User: The target is dihydrodipicolinate reductase from Aliiroseovarius sp., possibly just one domain of it, and the binder is a 74-residue minibinder.

Target sequence: MMRALPLALLLLAPVSLHAQPLLDGAGFAAATQGNTFVFSLDGVPYGAEQYLPGNRVNWSFLDGRCLAGHWWQEAQKICFAYEDRPGENQCWEFWQEGGGLRTRFTGDGAGGAVYSAQIAPEPLYCMGPDAGV

Starting design: PRPQDDRADRRERILRRFEEAYPDPYREVMEKFSGLSDRSLESFTRSEKVELLLALLRAFPDEFDEVVREELSR

Structure prediction before any mutation:
Amino acid sequence: MMRALPLALLLLAPVSLHAQPLLDGAGFAAATQGNTFVFSLDGVPYGAEQYLPGNRVNWSFLDGRCLAGHWWQEAQKICFAYEDRPGENQCWEFWQEGGGLRTRFTGDGAGGAVYSAQIAPEPLYCMGPDAGV
Amino acid sequence: PRPQDDRADRRERILRRFEEAYPDPYREVMEKFSGLSDRSLESFTRSEKVELLLALLRAFPDEFDEVVREELSR
């Protein structure tokens, strides 16, 4: 009687053993500092964020306006605050995948959307409220 | 980053306006949705808030349209 075959099943161990670790603050800084990332949901770009020295950021909804903010680490999360919403912190989990970043907003719980971020070739363009002048 | 629909605040304002304007319809939908007619919105995930908005629209479309129109006129 042949006892072959269970070896292939062992090689298909649960995908959870291959899950990418969450970036901590040092890993996030290393992945982002000096770059601009375009954020997408369901393959559709909707925003971009420039990462600056001192954990500072500029966010844009790709409408020519930018919102200044900063980030910090809390446990395994990267949290953000922006000038237009003082005192309102937004915390995210980040991991690396396929040469880019994936992220999830922790306020949505386990069923929340998963975003993608890719390095942009160009710096973020920010225009004042009266571009004609 | 910011969530794709930074109108999450608008979603929550619409839910609160609906509850204030139409409390009995709101409680009817909330009870079917969560099994509790008085569950706090702060306990809802973003996905749950979206599903609740859709449930209100489906059950009370005229009331929902009025609440949204008032919110957008601000």

How does this design sit on the target?

Model: It lays its first four residues against the target's strands and nearby loops. Binder Pro1 nestles among target Phe39, Trp59, Phe80, Trp92 and Phe94, its backbone hydrogen bonding to Tyr82 and Trp92. Binder Arg2 lies against target Trp59, Phe61 and Tyr82, with a backbone bond to Tyr46 and a salt bridge to Asp84, close to the similarly charged Arg85. Binder Pro3 rests on target Trp92, and binder Gln4 meets target Leu41, Tyr46 and Tyr115.

Every structure and effect on binding here is computed, not measured. Each trial starts from the best design so far, called the parent sequence.

User: Is the variant with P1E, R46S and S47I predicted to be the better binder?

Model: No, it is predicted to be worse, and it cannot be placed reliably. A charged glutamate probably suits the aromatic pocket around binder Pro1 poorly. Binder Arg46 and Ser47 have no steady contacts to lose, though their changes may contribute.

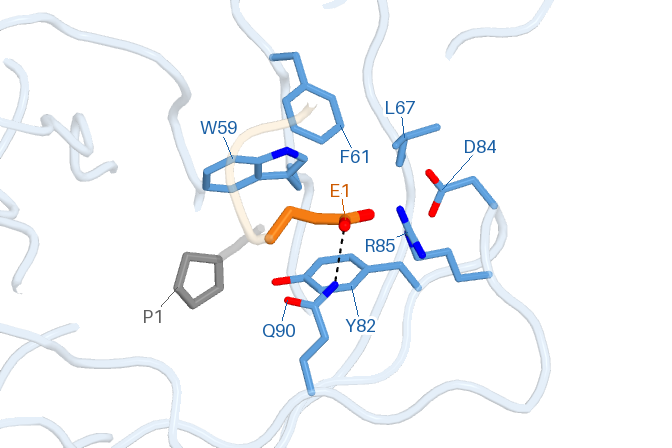
P1E near target Trp59, Phe61 and Tyr82, with the old side chain gray, the new one orange and target residues blue. The close-ups each come from a single predicted structure, whose polar contacts are dashed; the text counts only contacts that most of the models share.

User: Evaluate R2Q with R7H: better binder, worse binder, or equivalent?

Model: A worse binder, by prediction, with an uncertain pose. Glutamine lacks the charge that pairs binder Arg2 with target Asp84, while binder Arg7 has no steady partner. Either change could be responsible.

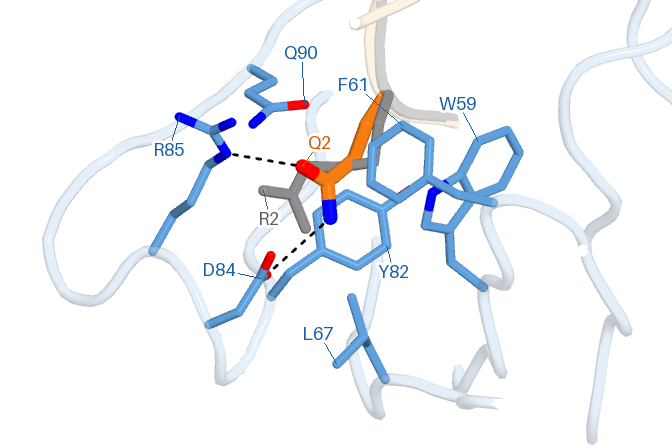
R2Q beside target Trp59, Asp84 and Arg85.

User: Claim: the variant with P1W and R2K binds about as well as the parent sequence. True or false?

Model: False; it is predicted to bind far worse. No dependable pose emerges. Tryptophan may be too bulky for the pocket holding binder Pro1, and lysine lacks arginine's flat end for lying against aromatic rings.

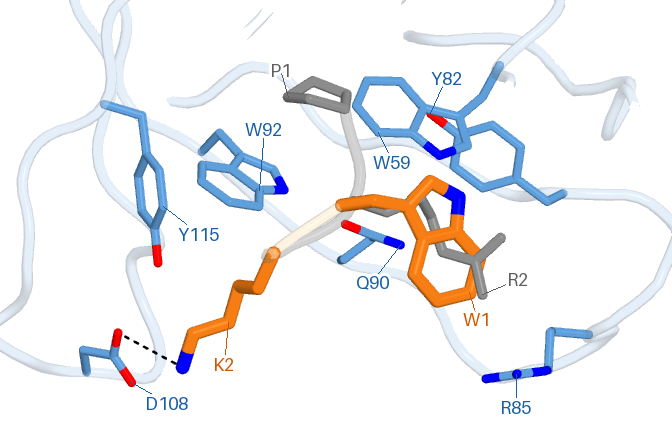
P1W and R2K with target Trp59, Tyr82 and Trp92.

User: Does Q4P with D62G do anything to binding at all?

Model: Yes, it weakens predicted binding and leaves the pose unclear. Proline restricts the backbone where binder Gln4 bonds to target Tyr115. Binder Asp62 has no steady contact, but glycine could loosen its helix, the fourth.

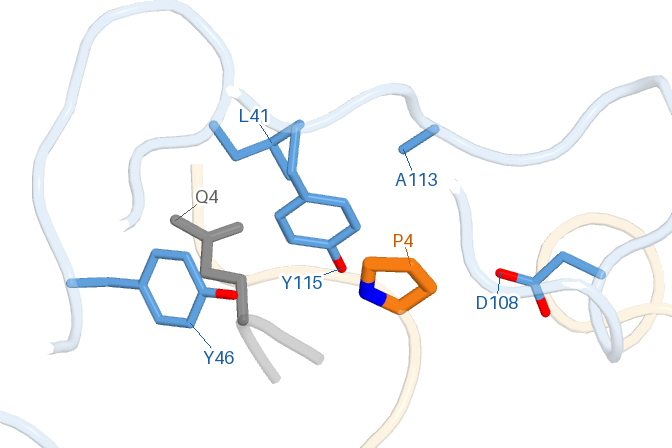
Q4P laid onto the earlier design's pose, near target Leu41, Tyr46 and Tyr115.

User: Tell me plainly whether P1K, R2Y and T45Y help or harm binding.

Model: They harm it in the prediction, which finds no convincing placement. Lysine brings charge to binder Pro1's nonpolar site, and tyrosine cannot form the salt bridge to target Asp84; both may matter. Binder Thr45 is a loop residue without a steady contact.

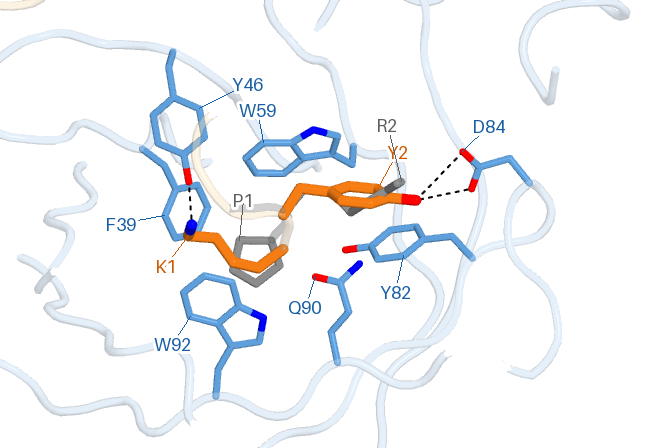
P1K and R2Y with target Phe39, Trp59 and Asp84.

User: If a variant with R2Q and Q4P were built, would it beat the parent sequence?

Model: Probably not; they are predicted to be even. Binder Gln2 keeps arginine's backbone bond and aromatic neighbors, and hydrogen bonds to target Asp84 and Arg85, perhaps offsetting the lost salt bridge by easing repulsion. Binder Pro4 rests on target Tyr46 and Tyr115 without the old backbone bond, and binder Arg7 nears target Arg85. The earlier losses with R2Q and Q4P may therefore depend on their companion changes. The parent sequence stays.

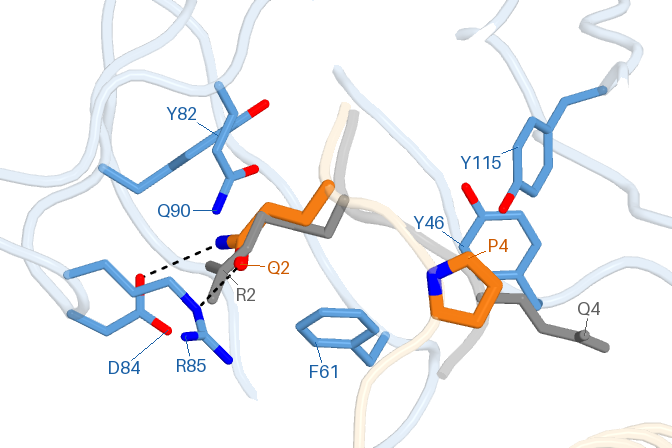
R2Q and Q4P with target Tyr46, Asp84, Arg85 and Tyr115.

User: Is the variant with P1F and Q4R predicted to bind better?

Model: No, it is predicted worse, with no trustworthy pose. Phenylalanine is nonpolar but may not fit where binder Pro1's compact ring does. Arginine also adds charge where binder Gln4 meets target Leu41.

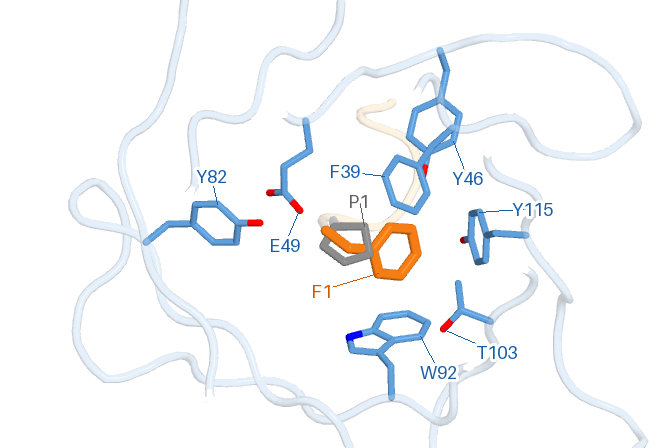
P1F with target Phe39, Tyr82 and Trp92.

User: How do P1L and P3A rate together: better, worse, or equivalent?

Model: Worse, as computed, and the placement is unresolved. Both binder prolines touch target Trp92, and replacing them probably sacrifices ring packing and backbone stiffness.

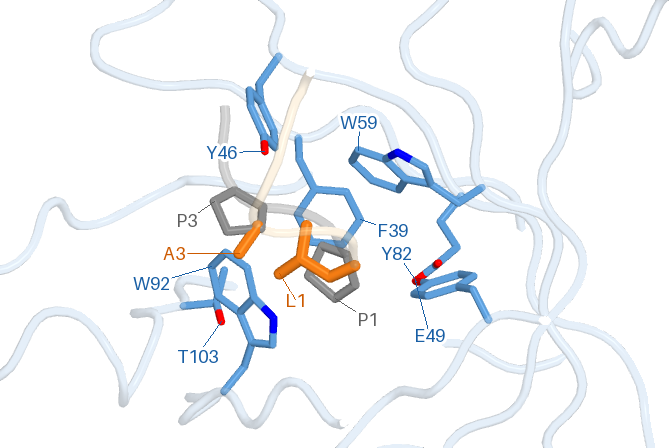
P1L and P3A with target Phe39, Trp59 and Trp92.

User: True or false: D5E with L57Q leaves binding about the same.

Model: False; predicted binding is far better, and this becomes the parent sequence. Neither old residue has a steady contact, whereas the longer binder Glu5 reaches target Phe61, and binder Gln57, in helix 3, meets target Tyr125. Binder Arg11 also gains packing and a hydrogen bond at target Leu62, and binder Asp65 touches target Met127. Spreading the interface onto the helices plausibly explains the gain, though neither change is isolated.

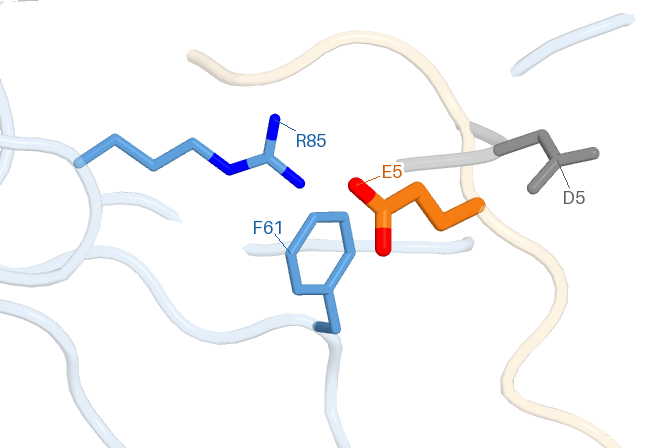
D5E beside target Phe61 and Arg85.

User: Do R2H, E5W and S47Q affect binding?

Model: Yes, they greatly weaken it in the prediction, leaving no reliable pose. Histidine probably cannot replace binder Arg2's pairing with target Asp84, and tryptophan may crowd target Phe61, where binder Glu5 rests. Binder Ser47 only grazes the target around Val44.

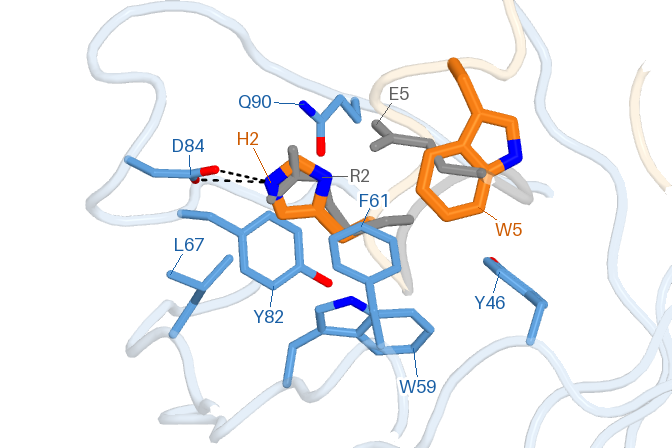
R2H and E5W with target Trp59, Phe61 and Asp84.

User: Plainly, do P1M, P3L and P61W help or harm?

Model: They harm predicted binding severely, and the pose is uncertain. Flexible side chains replace binder Pro1 in the aromatic pocket and binder Pro3 against target Trp92 and Phe105. That seems the likelier cause, since binder Pro61 has no steady contact here.

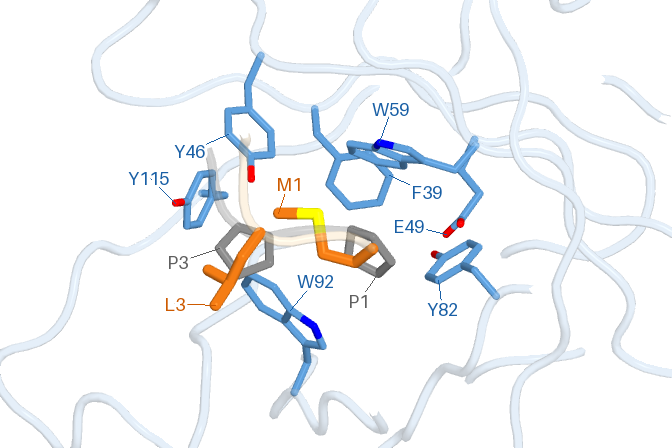
P1M and P3L with target Phe39, Trp59 and Trp92.

User: Would a variant built with R69E and L72Y beat the parent sequence?

Model: Most likely, yes: it is predicted better, and both helix 4 changes carry forward. Binder Tyr72 keeps leucine's packing against target Arg65 and adds hydrogen bonds to the side chain and backbone of target Asp63. Binder Glu69 gives up arginine's faint touch on target Met127. Binder Phe64 gains target Gly64, while binder Arg10 loses its salt bridge to target Asp63 and binder Asp65 leaves target Met127. The bonds offered by tyrosine's hydroxyl may outweigh those losses.

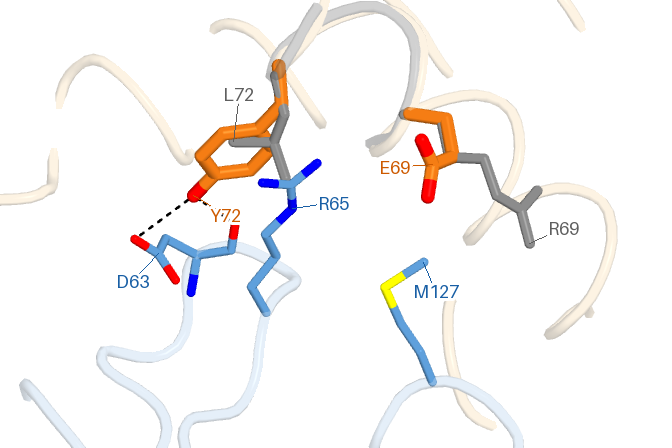
L72Y and R69E with target Asp63, Arg65 and Met127.

User: Is the variant with E5R and R7K predicted to be the better binder?

Model: No, it is predicted far worse, and the pose shifts. Binder position 5 leaves target Phe61 for a salt bridge with target Asp108. Binder Lys7 contacts target Tyr46 and Phe61 but lacks arginine's bridge to target Asp63. Binder Arg11 loses its bonds to the target backbone at Tyr46, Phe61 and Leu62, and new salt bridges elsewhere apparently do not compensate.

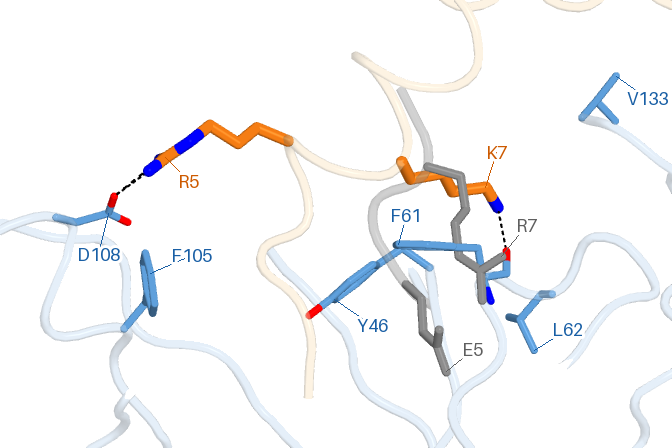
R7K and E5R, with the old binder laid onto the new pose, near target Tyr46, Phe61 and Asp108.

User: Evaluate I14M, V50I and F64L: better, worse, or equivalent?

Model: Far worse, by prediction. Binder Met14 still touches target Asp63, but binder Ile50 loses target Pro45 while keeping Leu62, and binder Leu64 loses the ring's contact with target Gly64. Binder Arg11 and Leu54 also stop packing against target Leu62. These conservative changes together seem to upset a close fit.

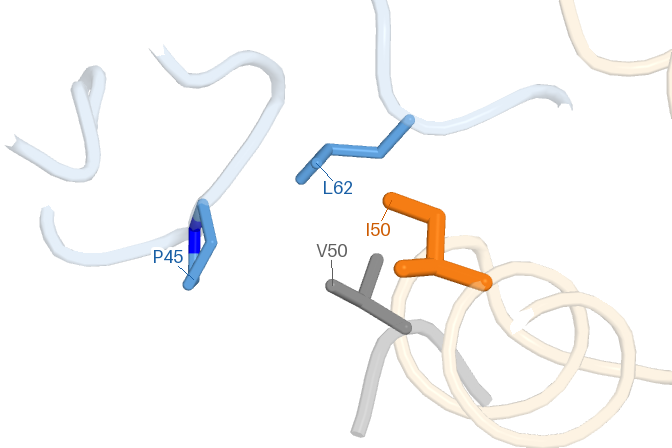
V50I beside target Pro45 and Leu62.

User: Claim: E5S, R46Y and F64R leave binding about equal. True or false?

Model: False; computed binding is far worse. The short binder Ser5 loses target Phe61, and binder Arg64 merely brushes target Gly64. Binder position 46 moves from target Val44 to Pro45 and Leu62. Binder Arg7 loses its salt bridge, and binder Arg11 its bonds to target Tyr46 and Leu62, so the damage may be partly indirect.

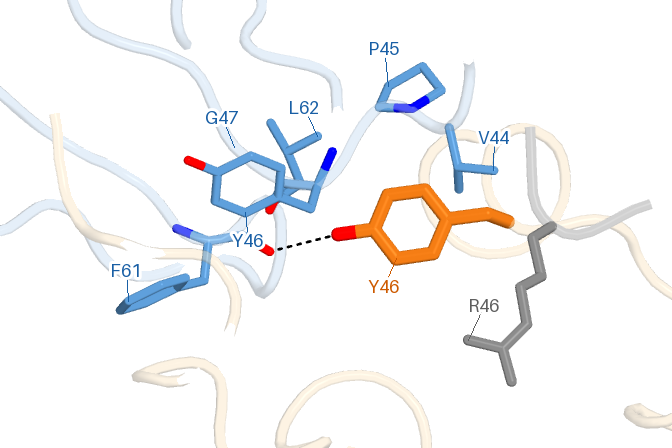
R46Y with target Val44, Pro45 and Leu62.

User: Do S47G, E51L and L53I do anything to binding?

Model: Yes, they strengthen predicted binding, and all three join the parent sequence in helix 3. Binder Leu51 lies against target Val38 and Pro45, where glutamate has no steady contact. Binder Ile53 firms up a marginal contact with target Leu62, while binder Gly47 touches target Pro45 more lightly than serine. Binder Val50 also gains target Tyr46, and binder Leu54 gains target Glu122 and Leu124. A better match between nonpolar surfaces is the likely shared reason.

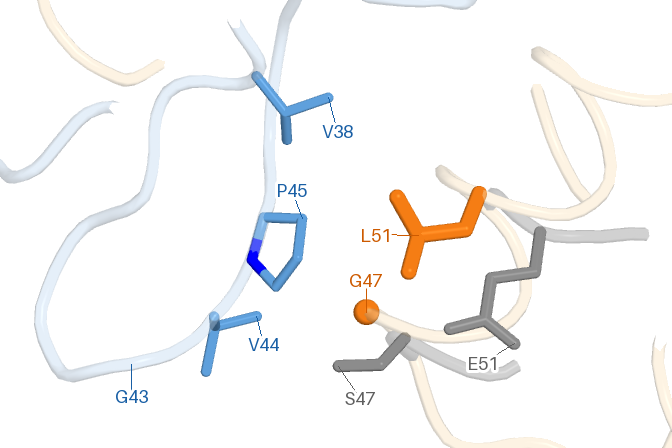
S47G and E51L with target Val38, Val44 and Pro45.

User: Tell me whether R2Q, P3G and R7Q help or harm.

Model: They harm predicted binding greatly. Binder Gln2 and Gln7 keep most of their neighbors but lose the salt bridges to target Asp84 and Asp63. Binder Gly3 only skims the surface where proline rests on target Trp92 and Phe105, and binder Gln57 loses target Pro123 and Leu124. Since R2Q is tolerated alongside Q4P, the other two changes are the stronger suspects.

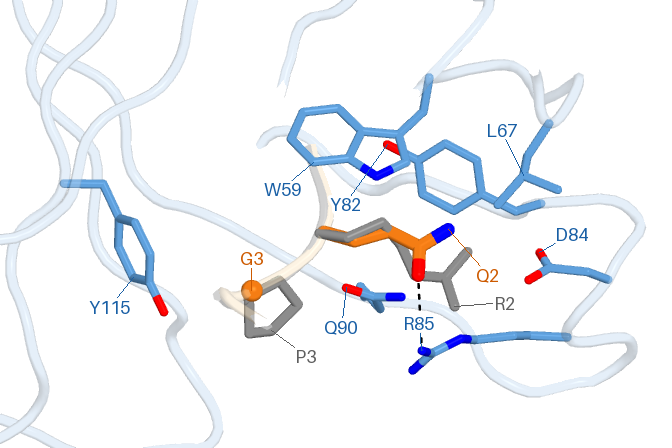
R2Q and P3G with target Trp59, Asp84 and Arg85.

User: Assuming R7V and R46Y were built in, would the variant beat the parent sequence?

Model: Probably not; it is expected to fall far short. Binder Val7 touches target Asp63 but loses the salt bridge and the contact with target Phe61. Binder Tyr46 meets target Val44 more fully than arginine does, while binder Gln57 again loses target Pro123 and Leu124. Arginine's reach and charge at position 7 probably matter, though R46Y may share the blame.

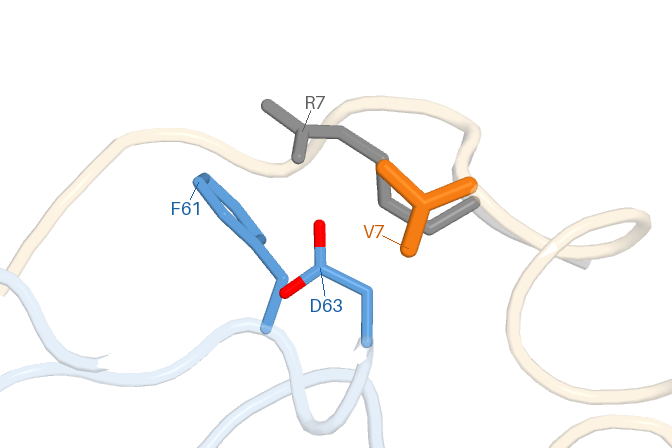
R7V beside target Phe61 and Asp63.

User: Is the variant with R58Y and D65E predicted to bind better?

Model: No, it is predicted comparable, so the parent sequence stays. Binder Tyr58 covers target Glu122 and Pro123 as arginine does. The longer binder Glu65 makes fuller contact with target Met127, apparently to little effect.

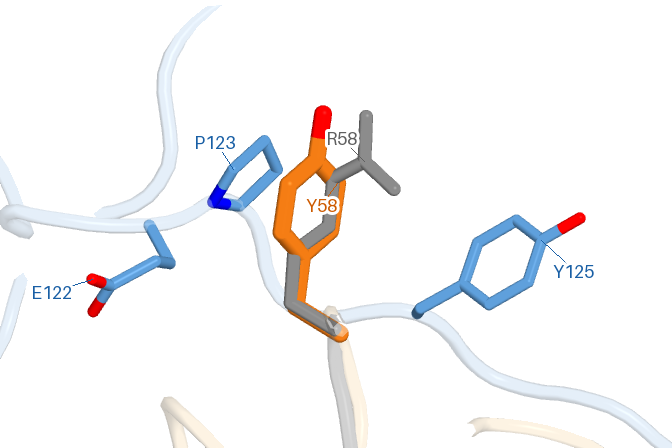
R58Y with target Glu122, Pro123 and Tyr125.

User: Which design is best overall?

Model: The one carrying D5E, S47G, E51L, L53I, L57Q, R69E and L72Y. It is predicted to bind far better than the start, with a confidently modelled interface.

Final design: PRPQEDRADRRERILRRFEEAYPDPYREVMEKFSGLSDRSLESFTRGEKVLLILALQRAFPDEFDEVVEEEYSR

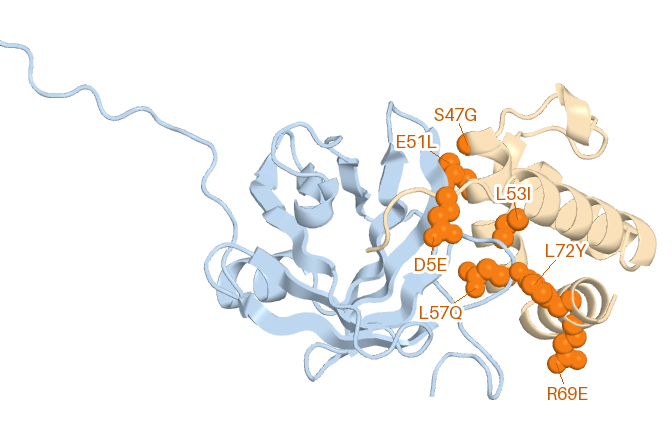
The whole final complex, with the target pale blue, the binder pale orange and side chains that differ from the start as orange spheres.

User: What does this target want from a binder?

Model: The predictions favor compact prolines at binder positions 1 and 3, against the aromatic cluster around target Trp92. Position 2 suits a long polar side chain that reaches target Asp84: arginine, or in one setting glutamine. They also favor binder Glu5 beside target Phe61 and Arg85, binder Arg7 paired with target Asp63, and binder Arg11 bonded to the target backbone.

On helix 3, they favor nonpolar binder Val50, Leu51, Ile53 and Leu54 over the target patch of Val38, Pro45 and Leu62, with binder Gln57 bonding to the backbone of target Pro123 and Tyr125. On helix 4, they favor aromatic rings: binder Phe64 against target Gly64, and binder Tyr72 bonded to target Asp63.

They disfavor replacing binder Pro1, Pro3, Arg7 or Phe64, putting tryptophan, arginine or serine at position 5, and dislodging binder Arg11. Every trial combines changes, so these preferences for single positions remain inferences.